# Side-chain replacements in a nanobody against a URI domain protein

The target was a predicted endonuclease containing a URI domain, from Pseudomonadota: MPAPTQCTAPWFVYILRCADGTLYTGITTDLPRRLIEHNETPRGARYTRPRRPVRLVYAEGHQDRAEASRREYALKALSRSAKEALIQQNSSSSDW

The starting nanobody, numbered sequentially along its chain, was: EVQLVESGGGVVQPGGSLRLSCAASGFTDSFNTMYWYRQAAGIERELIASIFNDGGTDYADSVKGRFTISRDNSENTMYLQMNSLRAEDTGLYYCVKPILRIGTYVSLKKVWGQGTLVTVSS

A model of the two together, with the target as the first chain:
Amino acid sequence: MPAPTQCTAPWFVYILRCADGTLYTGITTDLPRRLIEHNETPRGARYTRPRRPVRLVYAEGHQDRAEASRREYALKALSRSAKEALIQQNSSSSDW
Amino acid sequence: EVQLVESGGGVVQPGGSLRLSCAASGFTDSFNTMYWYRQAAGIERELIASIFNDGGTDYADSVKGRFTISRDNSENTMYLQMNSLRAEDTGLYYCVKPILRIGTYVSLKKVWGQGTLVTVSS
């Protein structure tokens, strides 16, 4: 019997849309925690803190840090239009 | 259906203590990251305490050193111990749980409790 896919993947690669329309890519083990840090605490990233509020627009799960890091690198290397295409394929909603 | 029920609010004198509870049910992800927010009259809701998947905690400067968040995973209950209360701590206190879904699209939403009133008055 196939095991259910859990939403508890150990690692996530994610993209945020900032208030100025720019995109930020990162990895984390705790998406809800990281979103709060980006928007509401001093522990946000240097890039996103002056560009609040930020919204989660893309996420994908990975089994370990090495996979997530490789994917993060690949996503950061994409052109803006390629990132937007990826985001459109996996539309998201958030009340953050 | 996720449900959050706060309790433990009441009237207390300055310098006093209260312990708030938040019972959570109806979720399918692990019982993990949760928050306390508060709202005084005429002010936007303020994030005051967080407890994360790994048990780490974070606090707003306004409550650091006076408030302690904790969690009992066996009871799916989160607590806020509030000591050295001040008049400015008066307000509605809400527990909040993020719900993350990843499938055809990603969604991250906050579920809010109804709130429990804390009044600090001399």

All structures and binding effects were computed rather than measured, and may be mistaken.

## CDR2 and the target helix

The first mutant changed binder phenylalanine 52, which lay against target Arg33, to tryptophan. Given this replacement, the model expected essentially unaltered binding, and the starting design remained the reference. The larger ring also reached target Ile36, to no evident benefit.

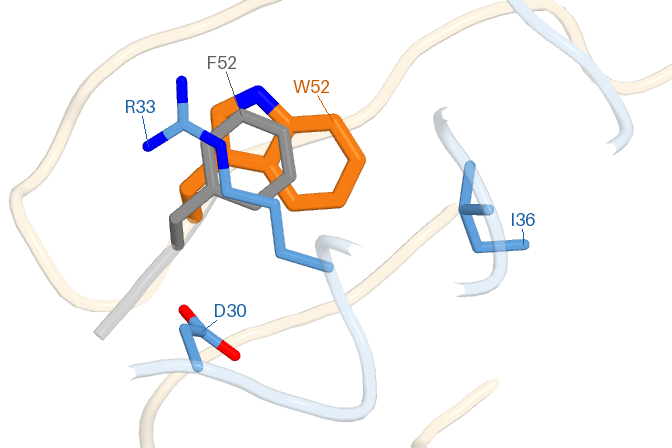
Phenylalanine 52 (gray) to tryptophan (orange), with target Asp30, Arg33 and Ile36 in blue. These views use one predicted model apiece and draw its polar contacts as dashes; some don't hold up in repeat predictions, and the text doesn't count them.

## CDR3 and neighbouring CDR1

Binder leucine 108, which touched target Pro32, Leu56 and Trp96, was changed to isoleucine. The predicted interaction gained strength, and this mutant became the reference. Isoleucine kept those contacts and added packing against target Leu31 and Ser94, suggesting that branching nearer the backbone suited this largely hydrophobic pocket.

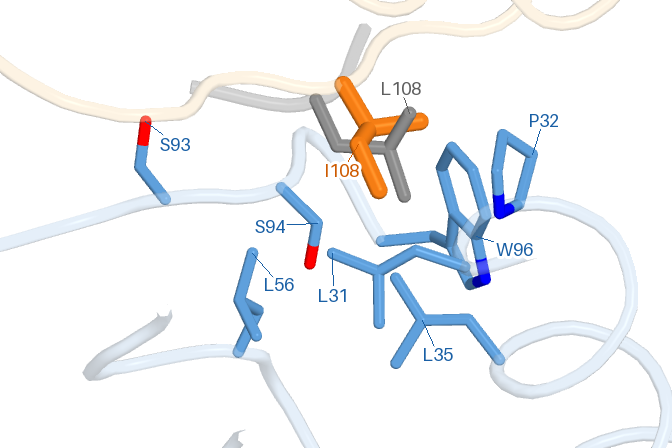
Leucine 108 to isoleucine, among target Leu31, Pro32, Leu56 and Trp96.

Binder valine 106 was changed to glutamine. Valine had rested on target Ala59, with backbone hydrogen bonds to target Ser92 and Ser93. The modelled complex was likely far looser than the reference. No reliable pose emerged; perhaps a long polar side chain fitted this nonpolar spot poorly.

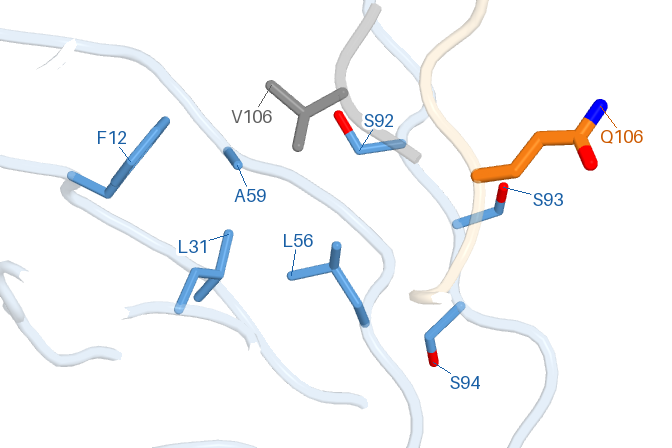
Valine 106 to glutamine, overlaid on the reference pose near target Ala59, Ser92 and Ser93.

Binder isoleucine 102, which contacted target Phe12, was changed to arginine. The model expected improved binding, and this mutant, carrying Ile108 and Arg102, became the reference. Arginine still touched target Phe12, reached Cys7 and hydrogen-bonded to the Ala9 backbone. Its aliphatic stem probably preserved the packing while its polar tip engaged the target's N-terminal loop.

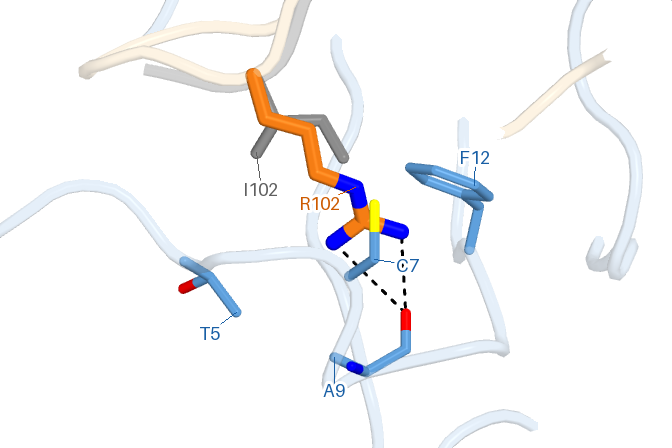
Isoleucine 102 to arginine, beside target Cys7, Ala9 and Phe12.

In CDR1, tyrosine 35, which leaned on target Ile36, was changed to aspartate. The predicted interaction lost much of its strength against the reference. The binder could not be placed with confidence, plausibly because a short, charged group made a poor partner for a hydrophobic side chain.

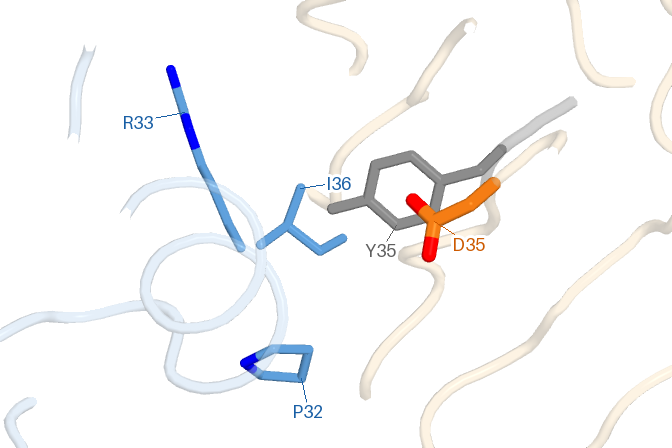
Tyrosine 35 to aspartate, near target Pro32, Arg33 and Ile36.

Binder lysine 109, which lay against target Asp95, was changed to glycine. The computed complex was likely much looser than the reference. No dependable structure resulted. Glycine removed the side chain and may also have made the backbone between binder Ile108 and Lys110 too flexible.

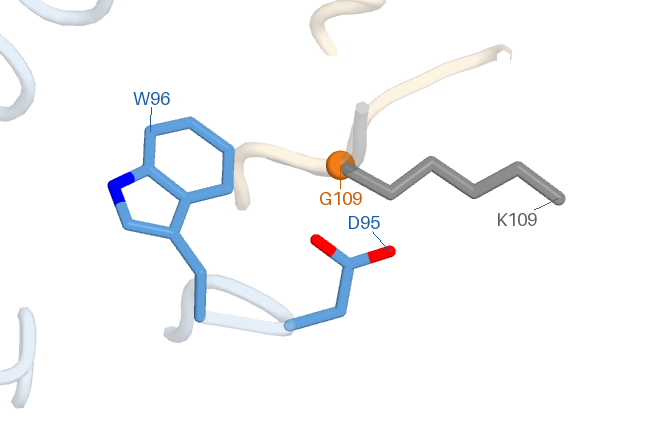
Lysine 109 to glycine, overlaid on the reference pose near target Asp95 and Trp96.

Binder valine 106 to glutamine was tried again, now alongside Arg102; the valine still contacted target Ala59, Ser92 and Ser93. The model expected greatly diminished binding. The binder shifted, glutamine only grazed target Leu56, and binder Arg102 lost its hydrogen bond to target Ala9. A nonpolar residue here probably helped to seat the whole loop.

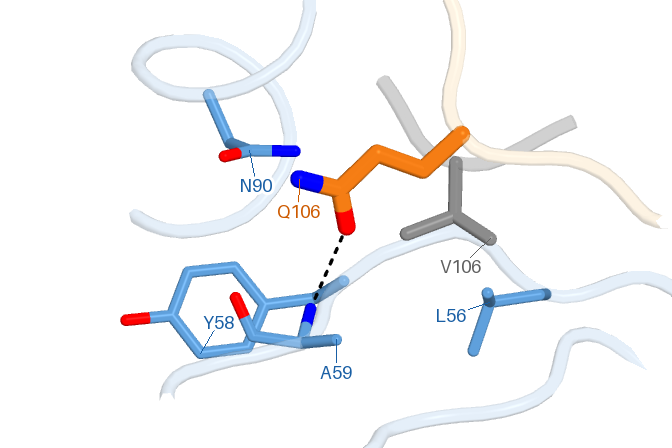
Valine 106 to glutamine, with the reference overlaid on the new pose near target Leu56 and Ala59.

## The pocket around target Pro32, Leu56 and Trp96

Binder isoleucine 108 was changed to phenylalanine. Isoleucine had touched target Leu31, Pro32, Leu56, Ser94 and Trp96, and its backbone had paired with those of Ser93 and Asp95. The predicted interaction was weaker than in the reference. The ring met target Leu35 and Ile36 instead of Leu31 and Leu56, and the Asp95 bond disappeared, suggesting that it was too bulky to sit where isoleucine had.

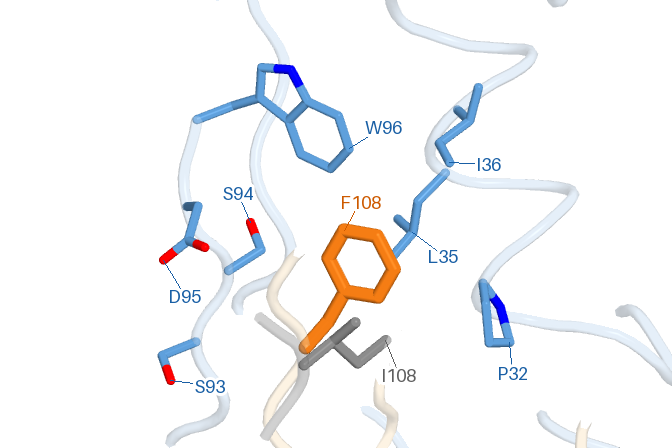
Isoleucine 108 to phenylalanine, among target Pro32, Leu35, Ile36 and Trp96.

The same pocket-filling isoleucine 108 was next changed to serine. The modelled complex was likely far looser than the reference. Serine merely brushed target Leu35, the pose moved, and binder Leu100 and Arg102 both left target Phe12. A small polar residue apparently could not anchor the loop.

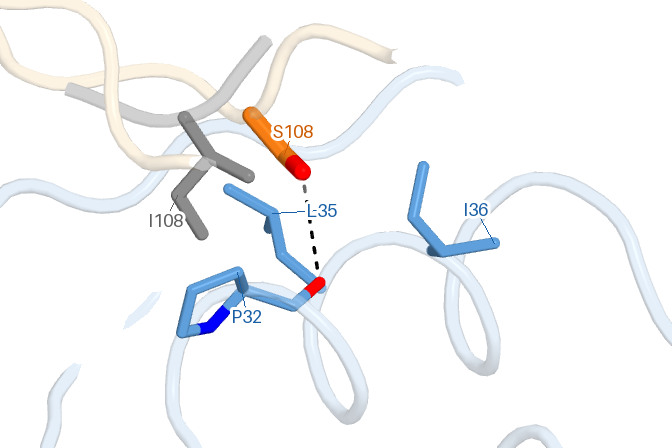
Isoleucine 108 to serine, with the reference overlaid on the new pose near target Pro32, Leu35 and Ile36.

Binder isoleucine 108, which combined pocket packing with backbone pairing, was then returned to leucine. Given this replacement, the model expected sharply reduced binding. Leucine touched target Pro32, Leu56 and Trp96, but missed Leu31 and Ser94 and, in this background, lost the backbone bonds to Ser93 and Asp95. Since the two side chains are isomers, shape was the likely cause.

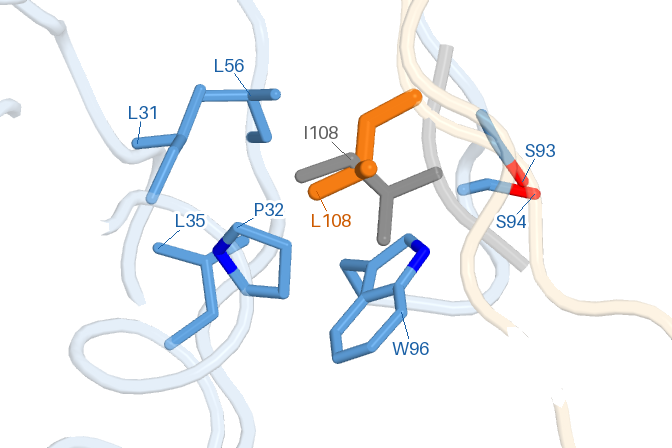
Isoleucine 108 to leucine, among target Leu31, Pro32, Leu56 and Trp96.

## Along the CDR3 loop

Binder lysine 110 was changed to glutamine. Lysine had formed a salt bridge with target Glu40, lain against Ile36 and Trp96, and bonded through its backbone to Asp95. The predicted interaction fell far below the reference in strength. No trustworthy pose was found, but losing the positive charge opposite target Glu40 was a plausible reason.

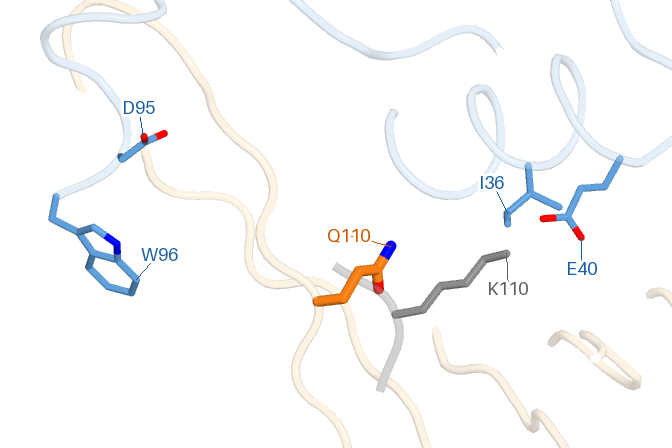
Lysine 110 to glutamine, near target Ile36, Glu40, Asp95 and Trp96.

Binder glycine 103, which had no persistent contact with the target, was changed to isoleucine. The computed complex was likely much looser than the reference. Its arrangement was uncertain, and contacts did not explain the loss. The loop may have needed a backbone conformation that isoleucine adopts poorly.

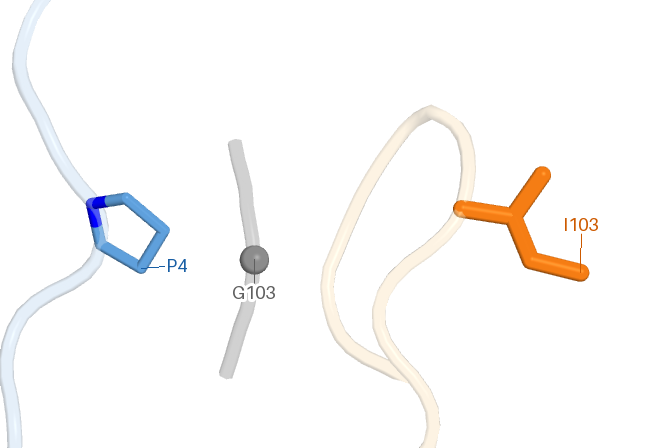
Glycine 103 to isoleucine, overlaid on the reference pose near target Pro4.

Binder serine 107, which only skimmed target Ser93, was changed to leucine. The model expected far poorer binding. It offered no convincing pose, and so faint an original contact explained little. Leucine may have disturbed the backbone pairing of binder Val106 and Ile108 with the target.

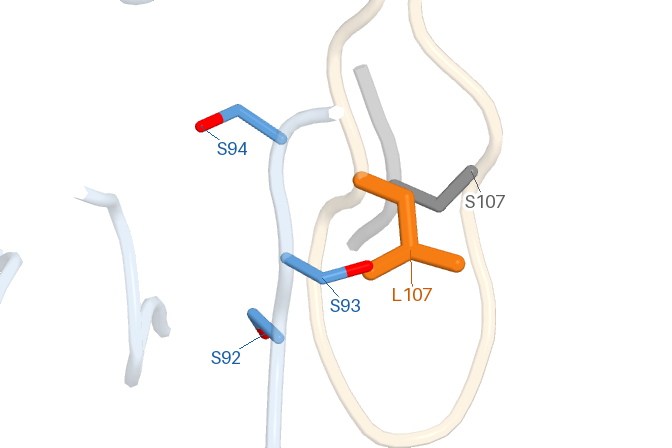
Serine 107 to leucine, overlaid on the reference pose near target Ser92, Ser93 and Ser94.

## The target helix and adjoining strands

Binder tyrosine 35, in contact with target Ile36, was changed to leucine. The predicted interaction lost strength against the reference. Leucine still touched target Ile36, but binder Lys110 no longer did, and binder Val106 lost its backbone bond to target Ser93. Taken with the aspartate mutant, this suggested that the aromatic ring supplied both hydrophobic contact and support for CDR3.

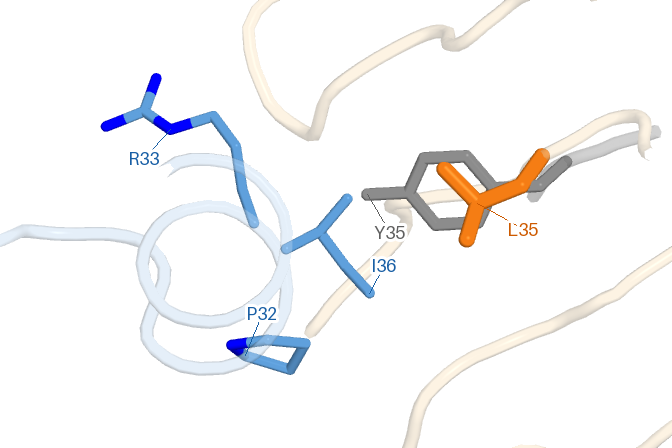
Tyrosine 35 to leucine, near target Pro32, Arg33 and Ile36.

Binder isoleucine 108, seated among target Leu31, Pro32, Leu56, Ser94 and Trp96, was changed to methionine. The modelled complex was likely about as tight as the reference, which was retained. Methionine preserved that packing and the backbone bonds while adding target Leu35. Its flexible chain presumably adapted to the pocket.

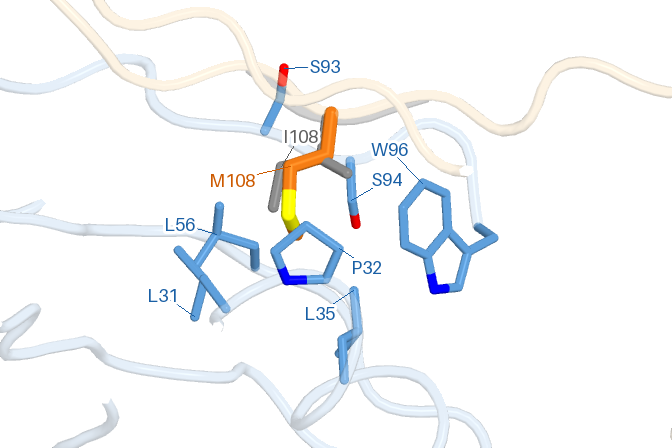
Isoleucine 108 to methionine, among target Leu31, Leu35, Leu56 and Trp96.

Binder phenylalanine 52, which rested on target Arg33, was changed to proline. The model expected improved binding, and Pro52 joined Arg102 and Ile108 in the reference. Proline scarcely reached target Arg33, and binder Thr33 lost its hydrogen bond to target Asp30, so the contacts did not explain the gain. A stiffer CDR2 was one possibility.

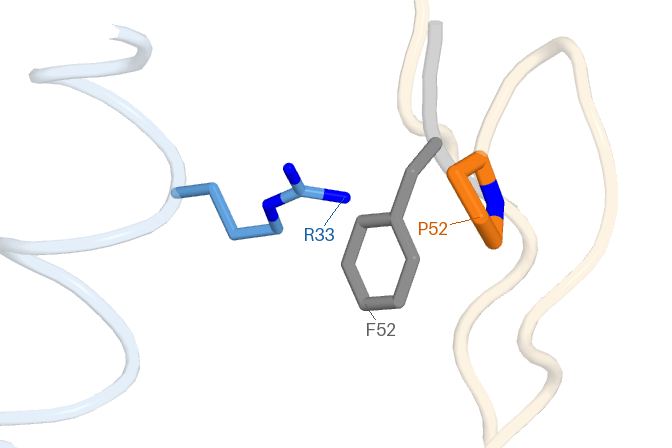
Phenylalanine 52 to proline, beside target Arg33.

Binder valine 106, which touched target Ala59 and bonded to Ser92 and Ser93, was changed to isoleucine. The predicted interaction kept roughly the strength of the reference, so valine stayed. Isoleucine held the same contacts and added target Phe12. Unlike glutamine, it preserved the branched, nonpolar character that this site seemed to prefer.

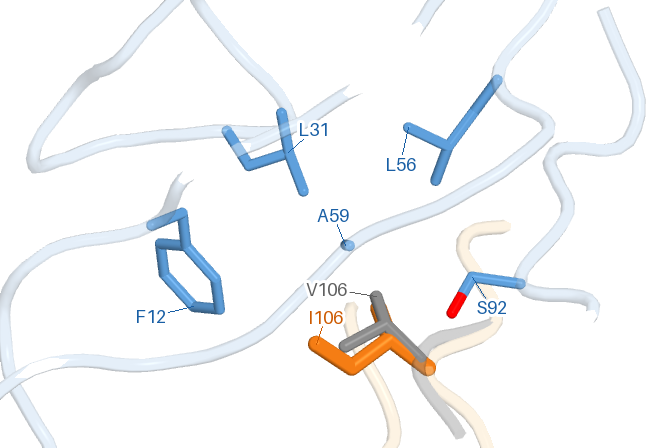
Valine 106 to isoleucine, near target Phe12, Ala59 and Ser92.

Binder isoleucine 108, whose contacts included target Leu31, Leu56 and Trp96, was changed to tyrosine. The computed complex was likely far looser than the reference. Tyrosine lost those partners, touching target Pro32, Leu35 and Ser94, while binder Lys110 lost its backbone bond to target Asp95. As with phenylalanine, the ring probably fitted badly, and the hydroxyl may have added a desolvation cost.

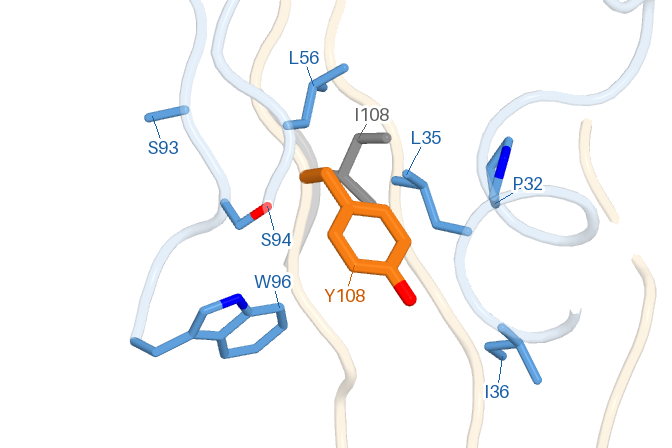
Isoleucine 108 to tyrosine, among target Pro32, Leu35, Leu56 and Trp96.

## The whole interface

The best design overall combined phenylalanine 52 to proline, isoleucine 102 to arginine and leucine 108 to isoleucine. It was predicted to bind far better than the start, with a confidently modelled interface.

Its sequence was: EVQLVESGGGVVQPGGSLRLSCAASGFTDSFNTMYWYRQAAGIERELIASIPNDGGTDYADSVKGRFTISRDNSENTMYLQMNSLRAEDTGLYYCVKPILRRGTYVSIKKVWGQGTLVTVSS

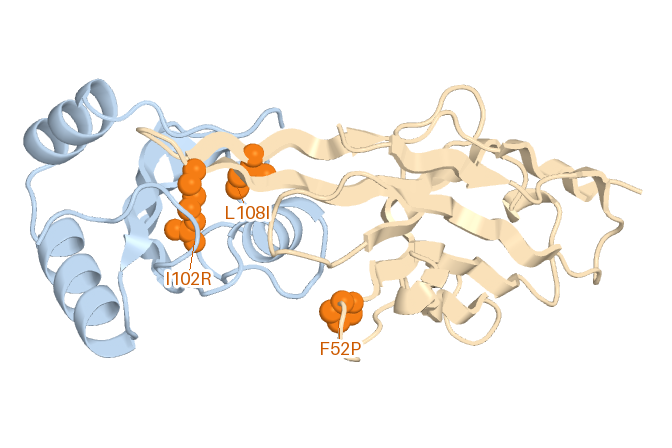
The final complex, with the target pale blue, the binder pale orange and side chains differing from the start as orange spheres.

The predictions favored an interface carried mainly by CDR3, with binder positions 106 and 108 pairing through their backbones with the target's C-terminal tail. Position 108 did best with isoleucine or methionine, which reached target Leu31, Leu56 and Trp96, and position 106 with valine or isoleucine against target Ala59. The models also favored binder Arg102 at the target's N-terminal loop, binder Lys110 opposite target Glu40, binder Tyr35 on target Ile36, and proline at position 52.

The predictions disfavored aromatic rings, serine and even leucine at binder position 108, glutamine at 106 or 110, and aspartate or leucine at 35. They also argued against glycine at 109 and against bulky hydrophobic residues at 103 and 107, although the original residues at those two positions hardly met the target.